# Designing a minibinder for the UPF0122 protein GX752_08210

Our target is GX752_08210, a UPF0122 protein from Clostridium sp., or possibly one domain of it.

Target sequence: MEKTLKISLLMDLYGPLLTDKQRDVLDQYYNLDLSLSEIAENQKTSRQGVHDIVRRTYNNLIDYEDKLNLLEKLIKKEKVKKRLIKELTSKNYDLNNITKQINEL

The site is mostly helical. It includes a greasy patch of Leu5, Leu9, Leu74 and Ile75, the nearby acids Asp12 and Glu78, and a mixed stretch from Asp27 to Asn42.

We start from this 94-residue helical binder: MDLDSELALLKSILEKLRADMEVLKELAKDPEAKEEAKDIIKEIKDLLKIGNKLQKKGDFDFLDLKQLQRAVKKVHKDVMKLQKKVKKEKKKKQ

Predicted starting complex, target first:
């Protein structure tokens, strides 16, 4: 998974643990692809201050995911869901296989 | 995210794109903004094509939606920037 996409998903999952400023700065950096200088101008602060917020908040998100695995679980759940839909839309689905896949959730 | 929530998000993303398209059509009437607005309109048309395929096919996941959402946010930023530029230029002429 591409880094900026991963961090954007982590921001959705762990957003309630972040301050409003952390969310706004990271949205500008990872979702809007703005430079540190552009963000600093928007925030009326220094480029180094923005860099520190991005770095610290990135590390927090990685640490939350290392401990809680919400993104990993979401990806696994999505894979199982896709397999179930494919199986159920086939003409010859196997109820035992469907039951096994449901139990993986 | 269940299917109903994913469909609602996709519809919301497409509505934002269509709204931005309408803003750009008005901005394209300004000769100084016309070429920049055309470039953004082309990008929105490509994103609408992707979004409409996802909606019609019905076989999409949260990753597809997130990628489209991020692209739409970037385009919206560009639309708002152009709109601001045109508004500022009209104030100077008054």
């Amino acid at each position: 998974m591409e880094k900026t996409l991963k961090i954007s998903l982590l921001m959705d999952l762990y957003g309630p643990l972040l301050t409003d400023k952390q969310r706004d700065v990271l949205d500008q950096y990872y979702n809007l692809d703005l430079s540190l200088s552009e963000i600093a101008e928007n925030q009326k602060t220094s480029r180094q201050g923005v860099h520190d917020i991005v770095r610290r908040t990135y590390n927090n998100l990685i640490d939350y995911e290392d401990k809680l695995n919400l993104l990993e679980k979401l990806i696994k759940k999505e894979k199982v869901k896709k397999r179930l839909i494919k199986e159920l839309t086939s003409k010859n689905y196997d109820l035992n296989n469907i039951t096994k896949q449901i139990n993986e959730l | 995210m269940d299917l109903d929530s994913e469909l609602a998000l996709l519809k919301s993303i497409l509505e934002k794109l269509r709204a931005d398209m309408e803003v750009l059509k008005e901005l394209a009437k300004d000769p100084e903004a016309k070429e920049e607005a055309k470039d953004i309109i082309k990008e929105i048309k490509d994103l609408l094509k992707i979004g409409n395929k996802l909606q019609k096919k019905g076989d999409f996941d949260f990753l597809d939606l997130k990628q489209l959402q991020r692209a739409v946010k970037k385009v919206h930023k560009d639309v708002m920037k152009l709109q601001k530029k045109v508004k500022k230029e009209k104030k100077k002429k008054q």

Every structure and binding outcome here is a computed prediction, and nothing is measured. Mutations are always in the binder.

## 1. Positions 66, 67 and 73

We change Lys66 to Thr, Gln67 to Met and Lys73 to Leu, and predicted binding declines steeply. All sit on helix 3. Originally, Lys66 pairs with target Asp12, Gln67 leans on Leu5 and Lys73 pairs with Asp27. The mutant has no reliable placement, and we cannot apportion blame.

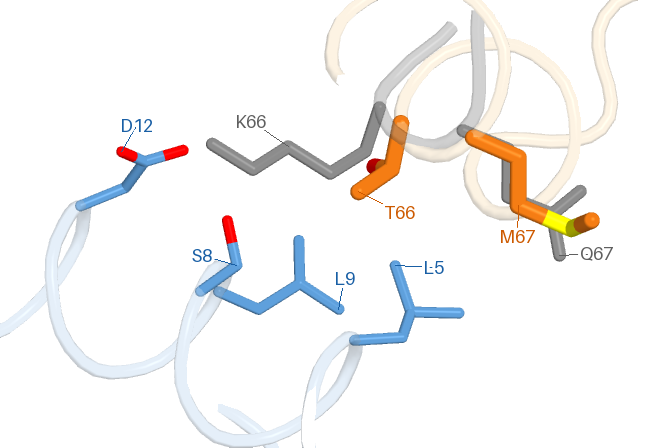
Lys66 to Thr and Gln67 to Met, overlaid on the earlier pose near Leu5, Ser8, Leu9 and Asp12, with old side chains gray, new ones orange and target residues blue. The close-ups each come from a single predicted structure, whose polar contacts are dashed; the text goes by what most predictions agree on, which may be fewer bonds.

## 2. Positions 61, 66 and 77

Here's what Asp61 to Asn, Lys66 to Arg and Lys77 to Glu do: they sharply lower predicted affinity. Loop residue Asp61 normally pairs with target Lys82, while Lys77, on helix 3, rests against Leu34. Arginine preserves the charge at 66, yet the combination finds no convincing pose.

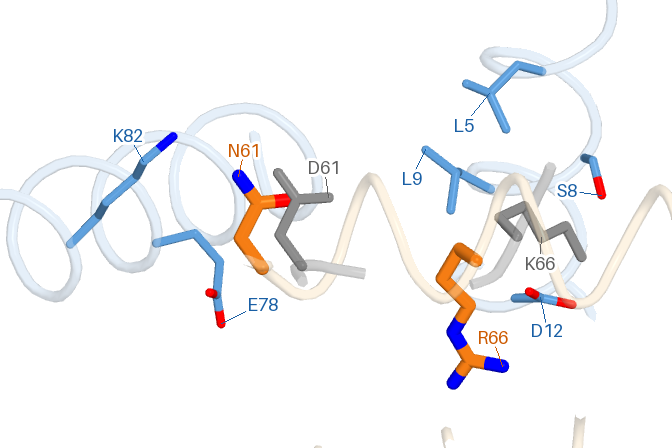
Lys66 to Arg and Asp61 to Asn, with target Ser8, Asp12, Glu78 and Lys82.

## 3. Positions 1, 62 and 73

We try Met1 to Pro, Phe62 to Trp and Lys73 to Tyr; modelled binding drops heavily. The binder's Met1 only grazes target Lys81, but Phe62, on helix 3, nestles against Leu9, Leu74, Ile75 and Glu78. Tryptophan may be too bulky there, though the uncertain pose and accompanying mutations leave that open.

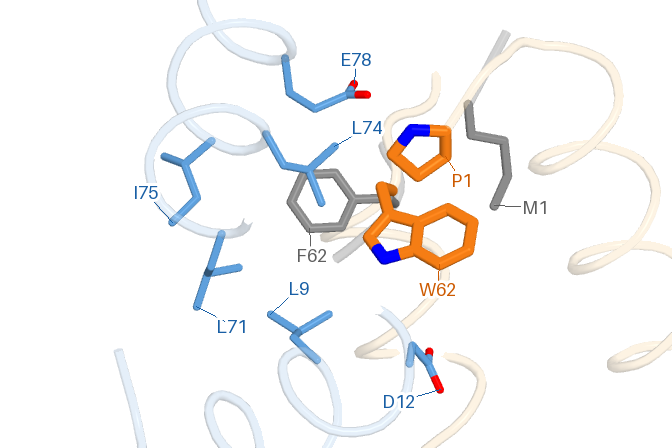
Phe62 to Trp and Met1 to Pro, with target Leu9, Leu74, Ile75 and Glu78.

## 4. Position 63

Leu63 to Glu is expected to leave the binder holding less tightly. This helix 3 leucine brushes target Met1 and Leu9, and the mutant cannot be placed with confidence. A charge probably sits poorly beside those greasy side chains.

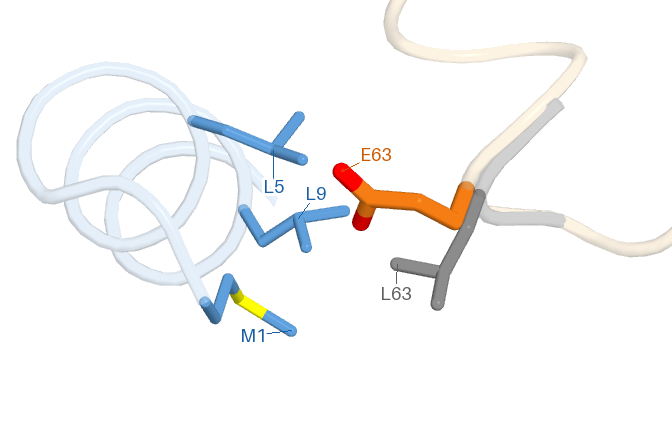
Leu63 to Glu, overlaid on the earlier pose beside target Met1, Leu5 and Leu9.

## 5. Positions 62 and 68

When Phe62 to Leu and Leu68 to Phe enter the running best, predicted binding declines. Leu68, on helix 3, has no lasting target contact, and no dependable pose emerges. Leucine may underfill the patch that Phe62 covers, but either mutation could be responsible.

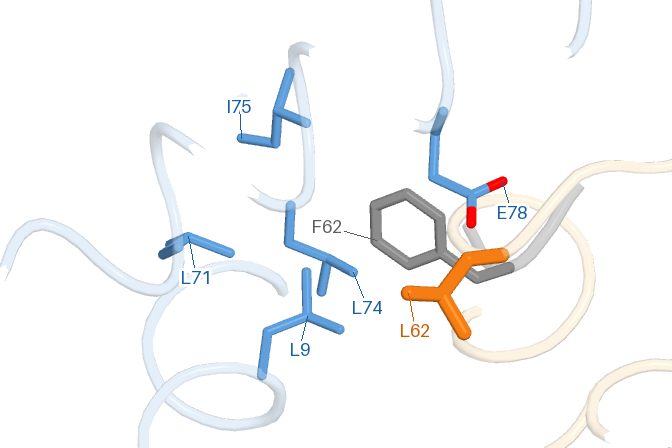
Phe62 to Leu, with target Leu9, Leu74, Ile75 and Glu78.

## 6. Position 66

We change Lys66 to Ser, and the predicted outcome is a large decline. Lysine lays its carbon chain along target Leu5, Ser8 and Leu9, hydrogen-bonds to Ser8 and forms a salt bridge with Asp12. Serine has neither the reach nor the charge, which plausibly explains why the pose becomes uncertain.

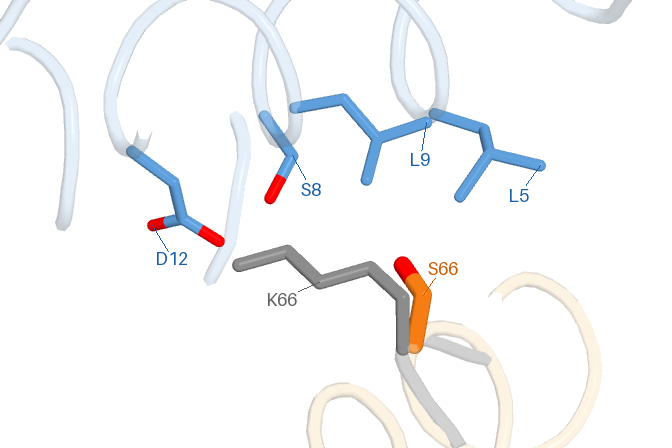
Lys66 to Ser, overlaid on the earlier pose near target Leu5, Ser8, Leu9 and Asp12.

## 7. Position 73

What does Lys73 to Met do? It keeps predicted affinity about the same. The salt bridge with target Asp27 gives way to packing against Asn31, apparently an even trade. We still keep the starting design.

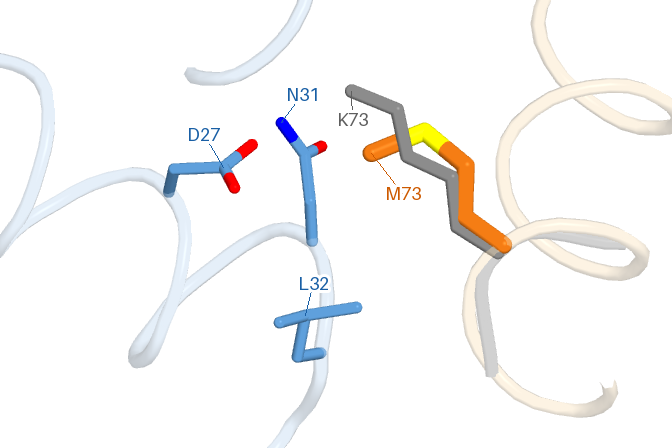
Lys73 to Met, with target Asp27, Asn31 and Leu32.

## 8. Position 70

We try Arg70 to Phe; computed binding falls sharply. From helix 3, arginine hydrogen-bonds to target Thr4, Asn31 and the backbone of Tyr30, while lying against Thr4 and Leu5. A phenyl ring cannot supply those hydrogen bonds, a likely reason the mutant has no settled pose.

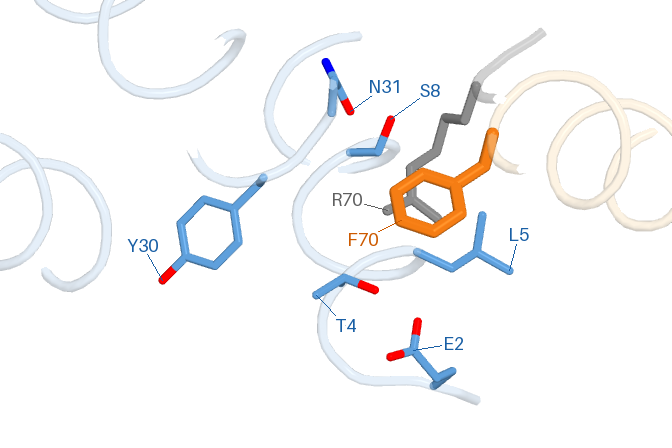
Arg70 to Phe, with target Thr4, Leu5, Tyr30 and Asn31.

## 9. Positions 29 and 73

Lys29 to Gln with Lys73 to Met probably leaves the binder holding more tightly, as modelled. Met73 gives up target Asp27 and now touches Leu32 as well as Asn31. Since methionine alone was neutral, Gln29 seems to contribute, but this helix 1 position has no steady target contact to explain how. Both mutations join the running best.

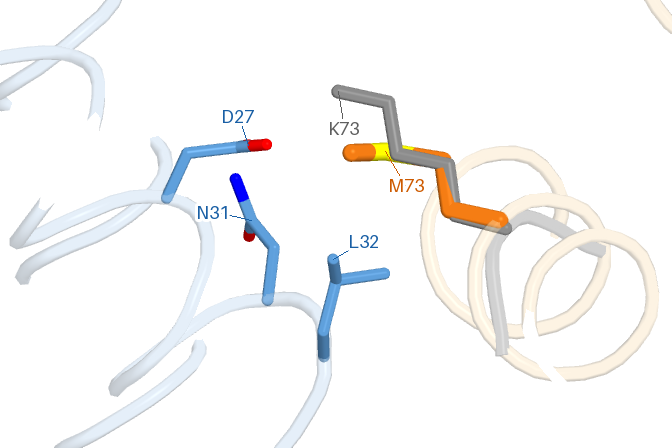
Lys73 to Met in this mutant, with target Asp27, Asn31 and Leu32.

## 10. Position 77

When we introduce Lys77 to Tyr, predicted binding holds roughly steady. Both side chains rest on target Leu32 and Leu34. Tyrosine swaps a hydrogen bond to the Leu32 backbone for one to Asn42, while binder Arg70 slips off Leu5. These shifts may cancel, and Lys77 stays.

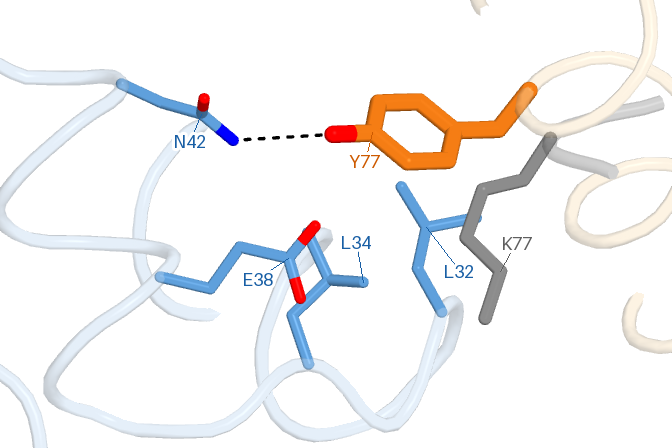
Lys77 to Tyr, with target Leu32, Leu34, Glu38 and Asn42.

## 11. Positions 6, 53 and 62

We change Glu6 to Gln, Lys53 to Gln and Phe62 to Leu, and predicted binding declines greatly. Gln6, on helix 1, removes a like charge near target Glu78, and position 53, on helix 2, stays off the interface. Leu62 retains only Leu74, and binder Asp61 stops packing against Glu78. The lost packing is the likeliest cause, though it is not isolated.

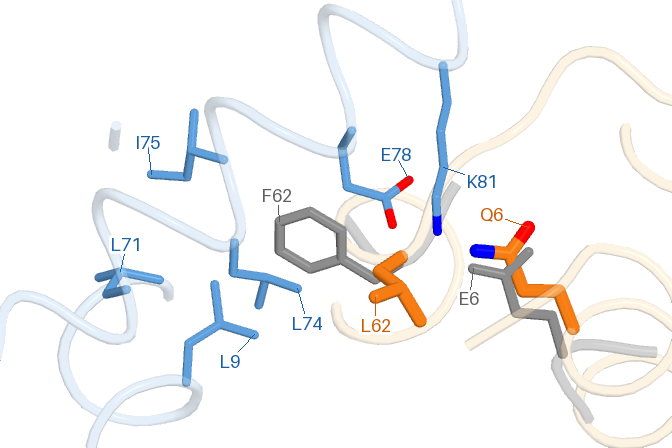
Phe62 to Leu and Glu6 to Gln, with target Leu9, Leu74, Ile75 and Glu78.

## 12. Positions 3, 63 and 77

Here's what Leu3 to Tyr, Leu63 to Val and Lys77 to Tyr do: they raise predicted affinity. On helix 1, Tyr3 reaches target Glu78 with packing and a hydrogen bond, where leucine made no steady contact. Val63 merely skims Met1 and Leu5, whereas leucine rested on Met1.

Tyr77 covers target Leu32 and Leu34 and hydrogen-bonds to Glu38 and Asn42, and binder Lys74 gains contact with Leu32. Tyr77 alone was neutral, so the credit stays with the combination, which we carry forward.

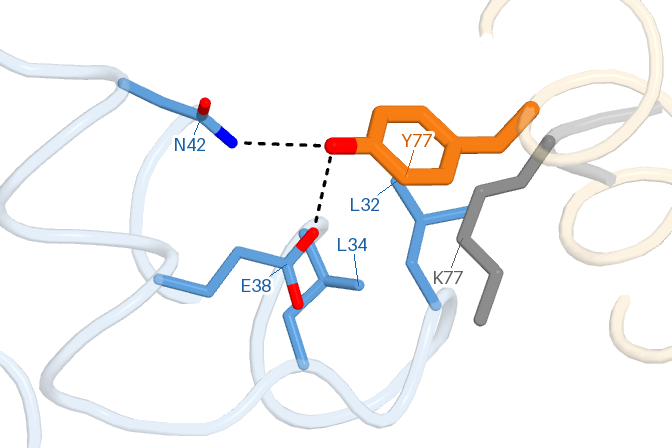
Lys77 to Tyr in this mutant, with target Leu32, Leu34, Glu38 and Asn42.

## 13. Position 70

We try Arg70 to Phe on this background; modelled binding plunges. Arginine still ties together target Thr4, Tyr30 and Asn31, and without it the placement is again unreliable. The added contacts elsewhere apparently cannot compensate.

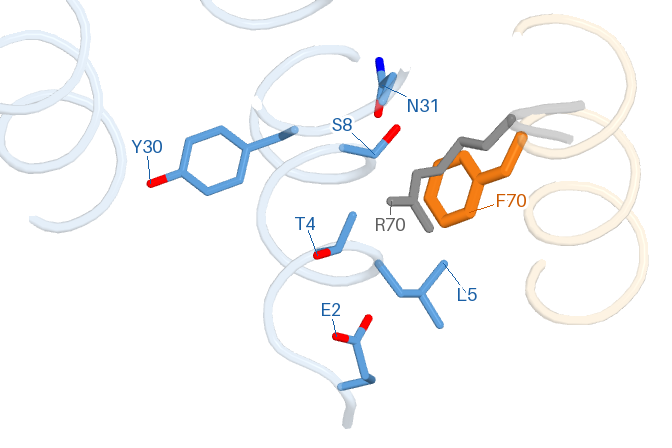
Arg70 to Phe, with target Thr4, Leu5, Tyr30 and Asn31.

## 14. Position 63

Val63 to Ala is expected to loosen the binder's hold. Alanine loses the light touch on target Met1 and only grazes Leu5. Binder Arg70 also leaves Leu5 and gains a salt bridge with Asp33. Some hydrophobic bulk at 63 may help seat the helix.

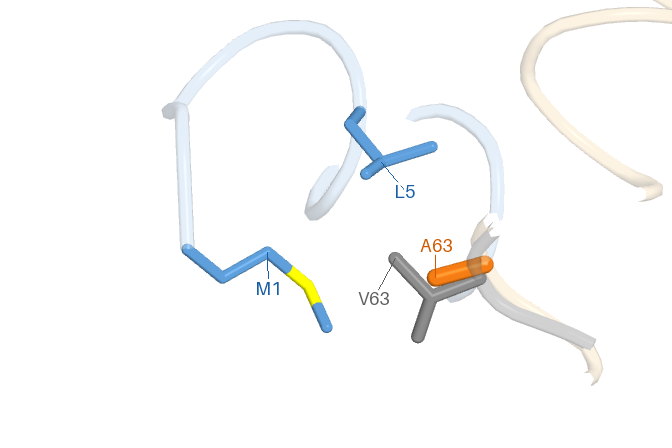
Val63 to Ala, with target Met1 and Leu5.

## 15. Position 49

When Lys49 to Ala enters the running best, predicted binding improves, and we keep it. Neither side chain at this helix 2 position steadily touches the target, and binder Tyr3 actually loses its hydrogen bond to Glu78. Alanine favors helices, but the contacts do not explain the gain.

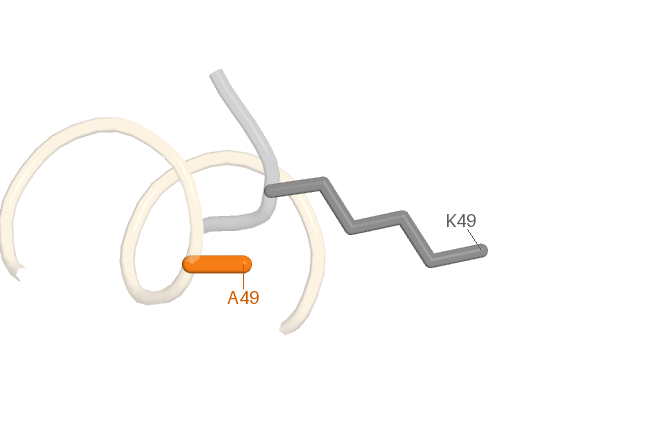
Lys49 to Ala, with no target residue close enough to draw.

## 16. Positions 10 and 62

We change Leu10 to Phe and Phe62 to Leu, and the predicted outcome is a decline. Position 10, on helix 1, stays clear of the target. Leu62 keeps Leu9, Leu74 and Glu78 but loses Ile75. Binder Asp61 leaves Glu78 and Arg70 loses its hydrogen bond to Thr4, despite new contacts elsewhere, including Arg70 with Asp33. Leucine again looks too small, though it never appears alone.

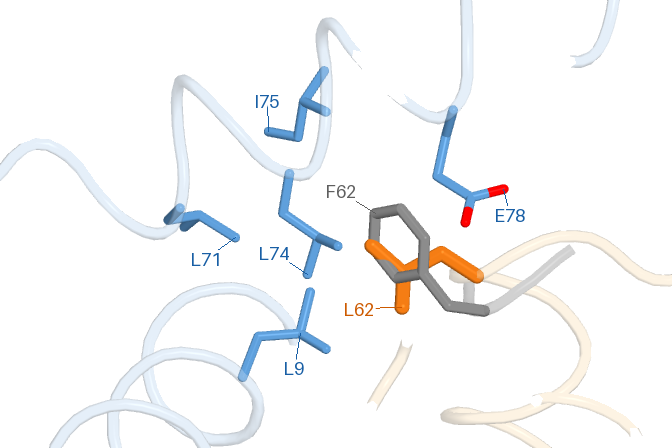
Phe62 to Leu, with target Leu9, Leu74, Ile75 and Glu78.

## What this target wants

The best design is mutant 15, predicted to bind far better than the start, with a confidently modelled interface. It carries Leu3 to Tyr, Lys29 to Gln, Lys49 to Ala, Leu63 to Val, Lys73 to Met and Lys77 to Tyr.

Final sequence: MDYDSELALLKSILEKLRADMEVLKELAQDPEAKEEAKDIIKEIKDLLAIGNKLQKKGDFDFVDLKQLQRAVMKVHYDVMKLQKKVKKEKKKKQ

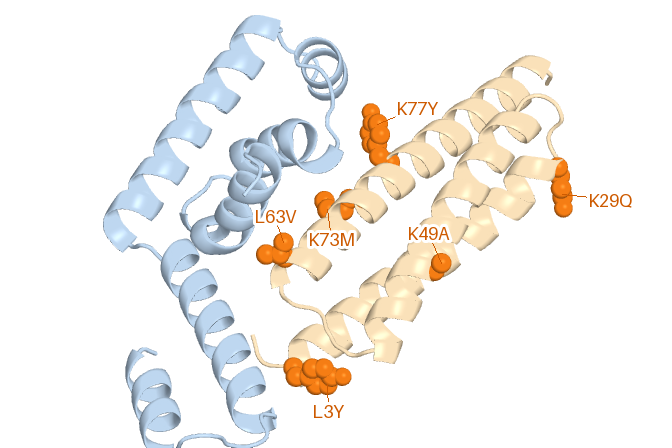
The final complex, with the target pale blue, the binder pale orange and side chains that differ from the start as orange spheres.

The predictions favor an interface carried by helix 3. The clearest needs are lysine at 66, reaching target Ser8 and Asp12, and arginine at 70, hydrogen-bonding to Thr4, Tyr30 and Asn31. Phenylalanine at 62 appears to suit the patch around Leu9, Leu74 and Ile75, with valine or leucine beside it at 63.

Further along, the favored design has methionine at 73 and tyrosine at 77, though neither helps alone. At the edges, binder Asp61, Lys74 and Lys81 pair with target Lys82, Asp33 and Glu38, respectively. Off the interface, the predictions favor alanine at 49 and, alongside Met73, glutamine at 29.

They disfavor a short side chain at 66, phenylalanine at 70, and glutamate or alanine at 63. Replacing Phe62 also looks unwise, although that evidence comes only from combined mutations.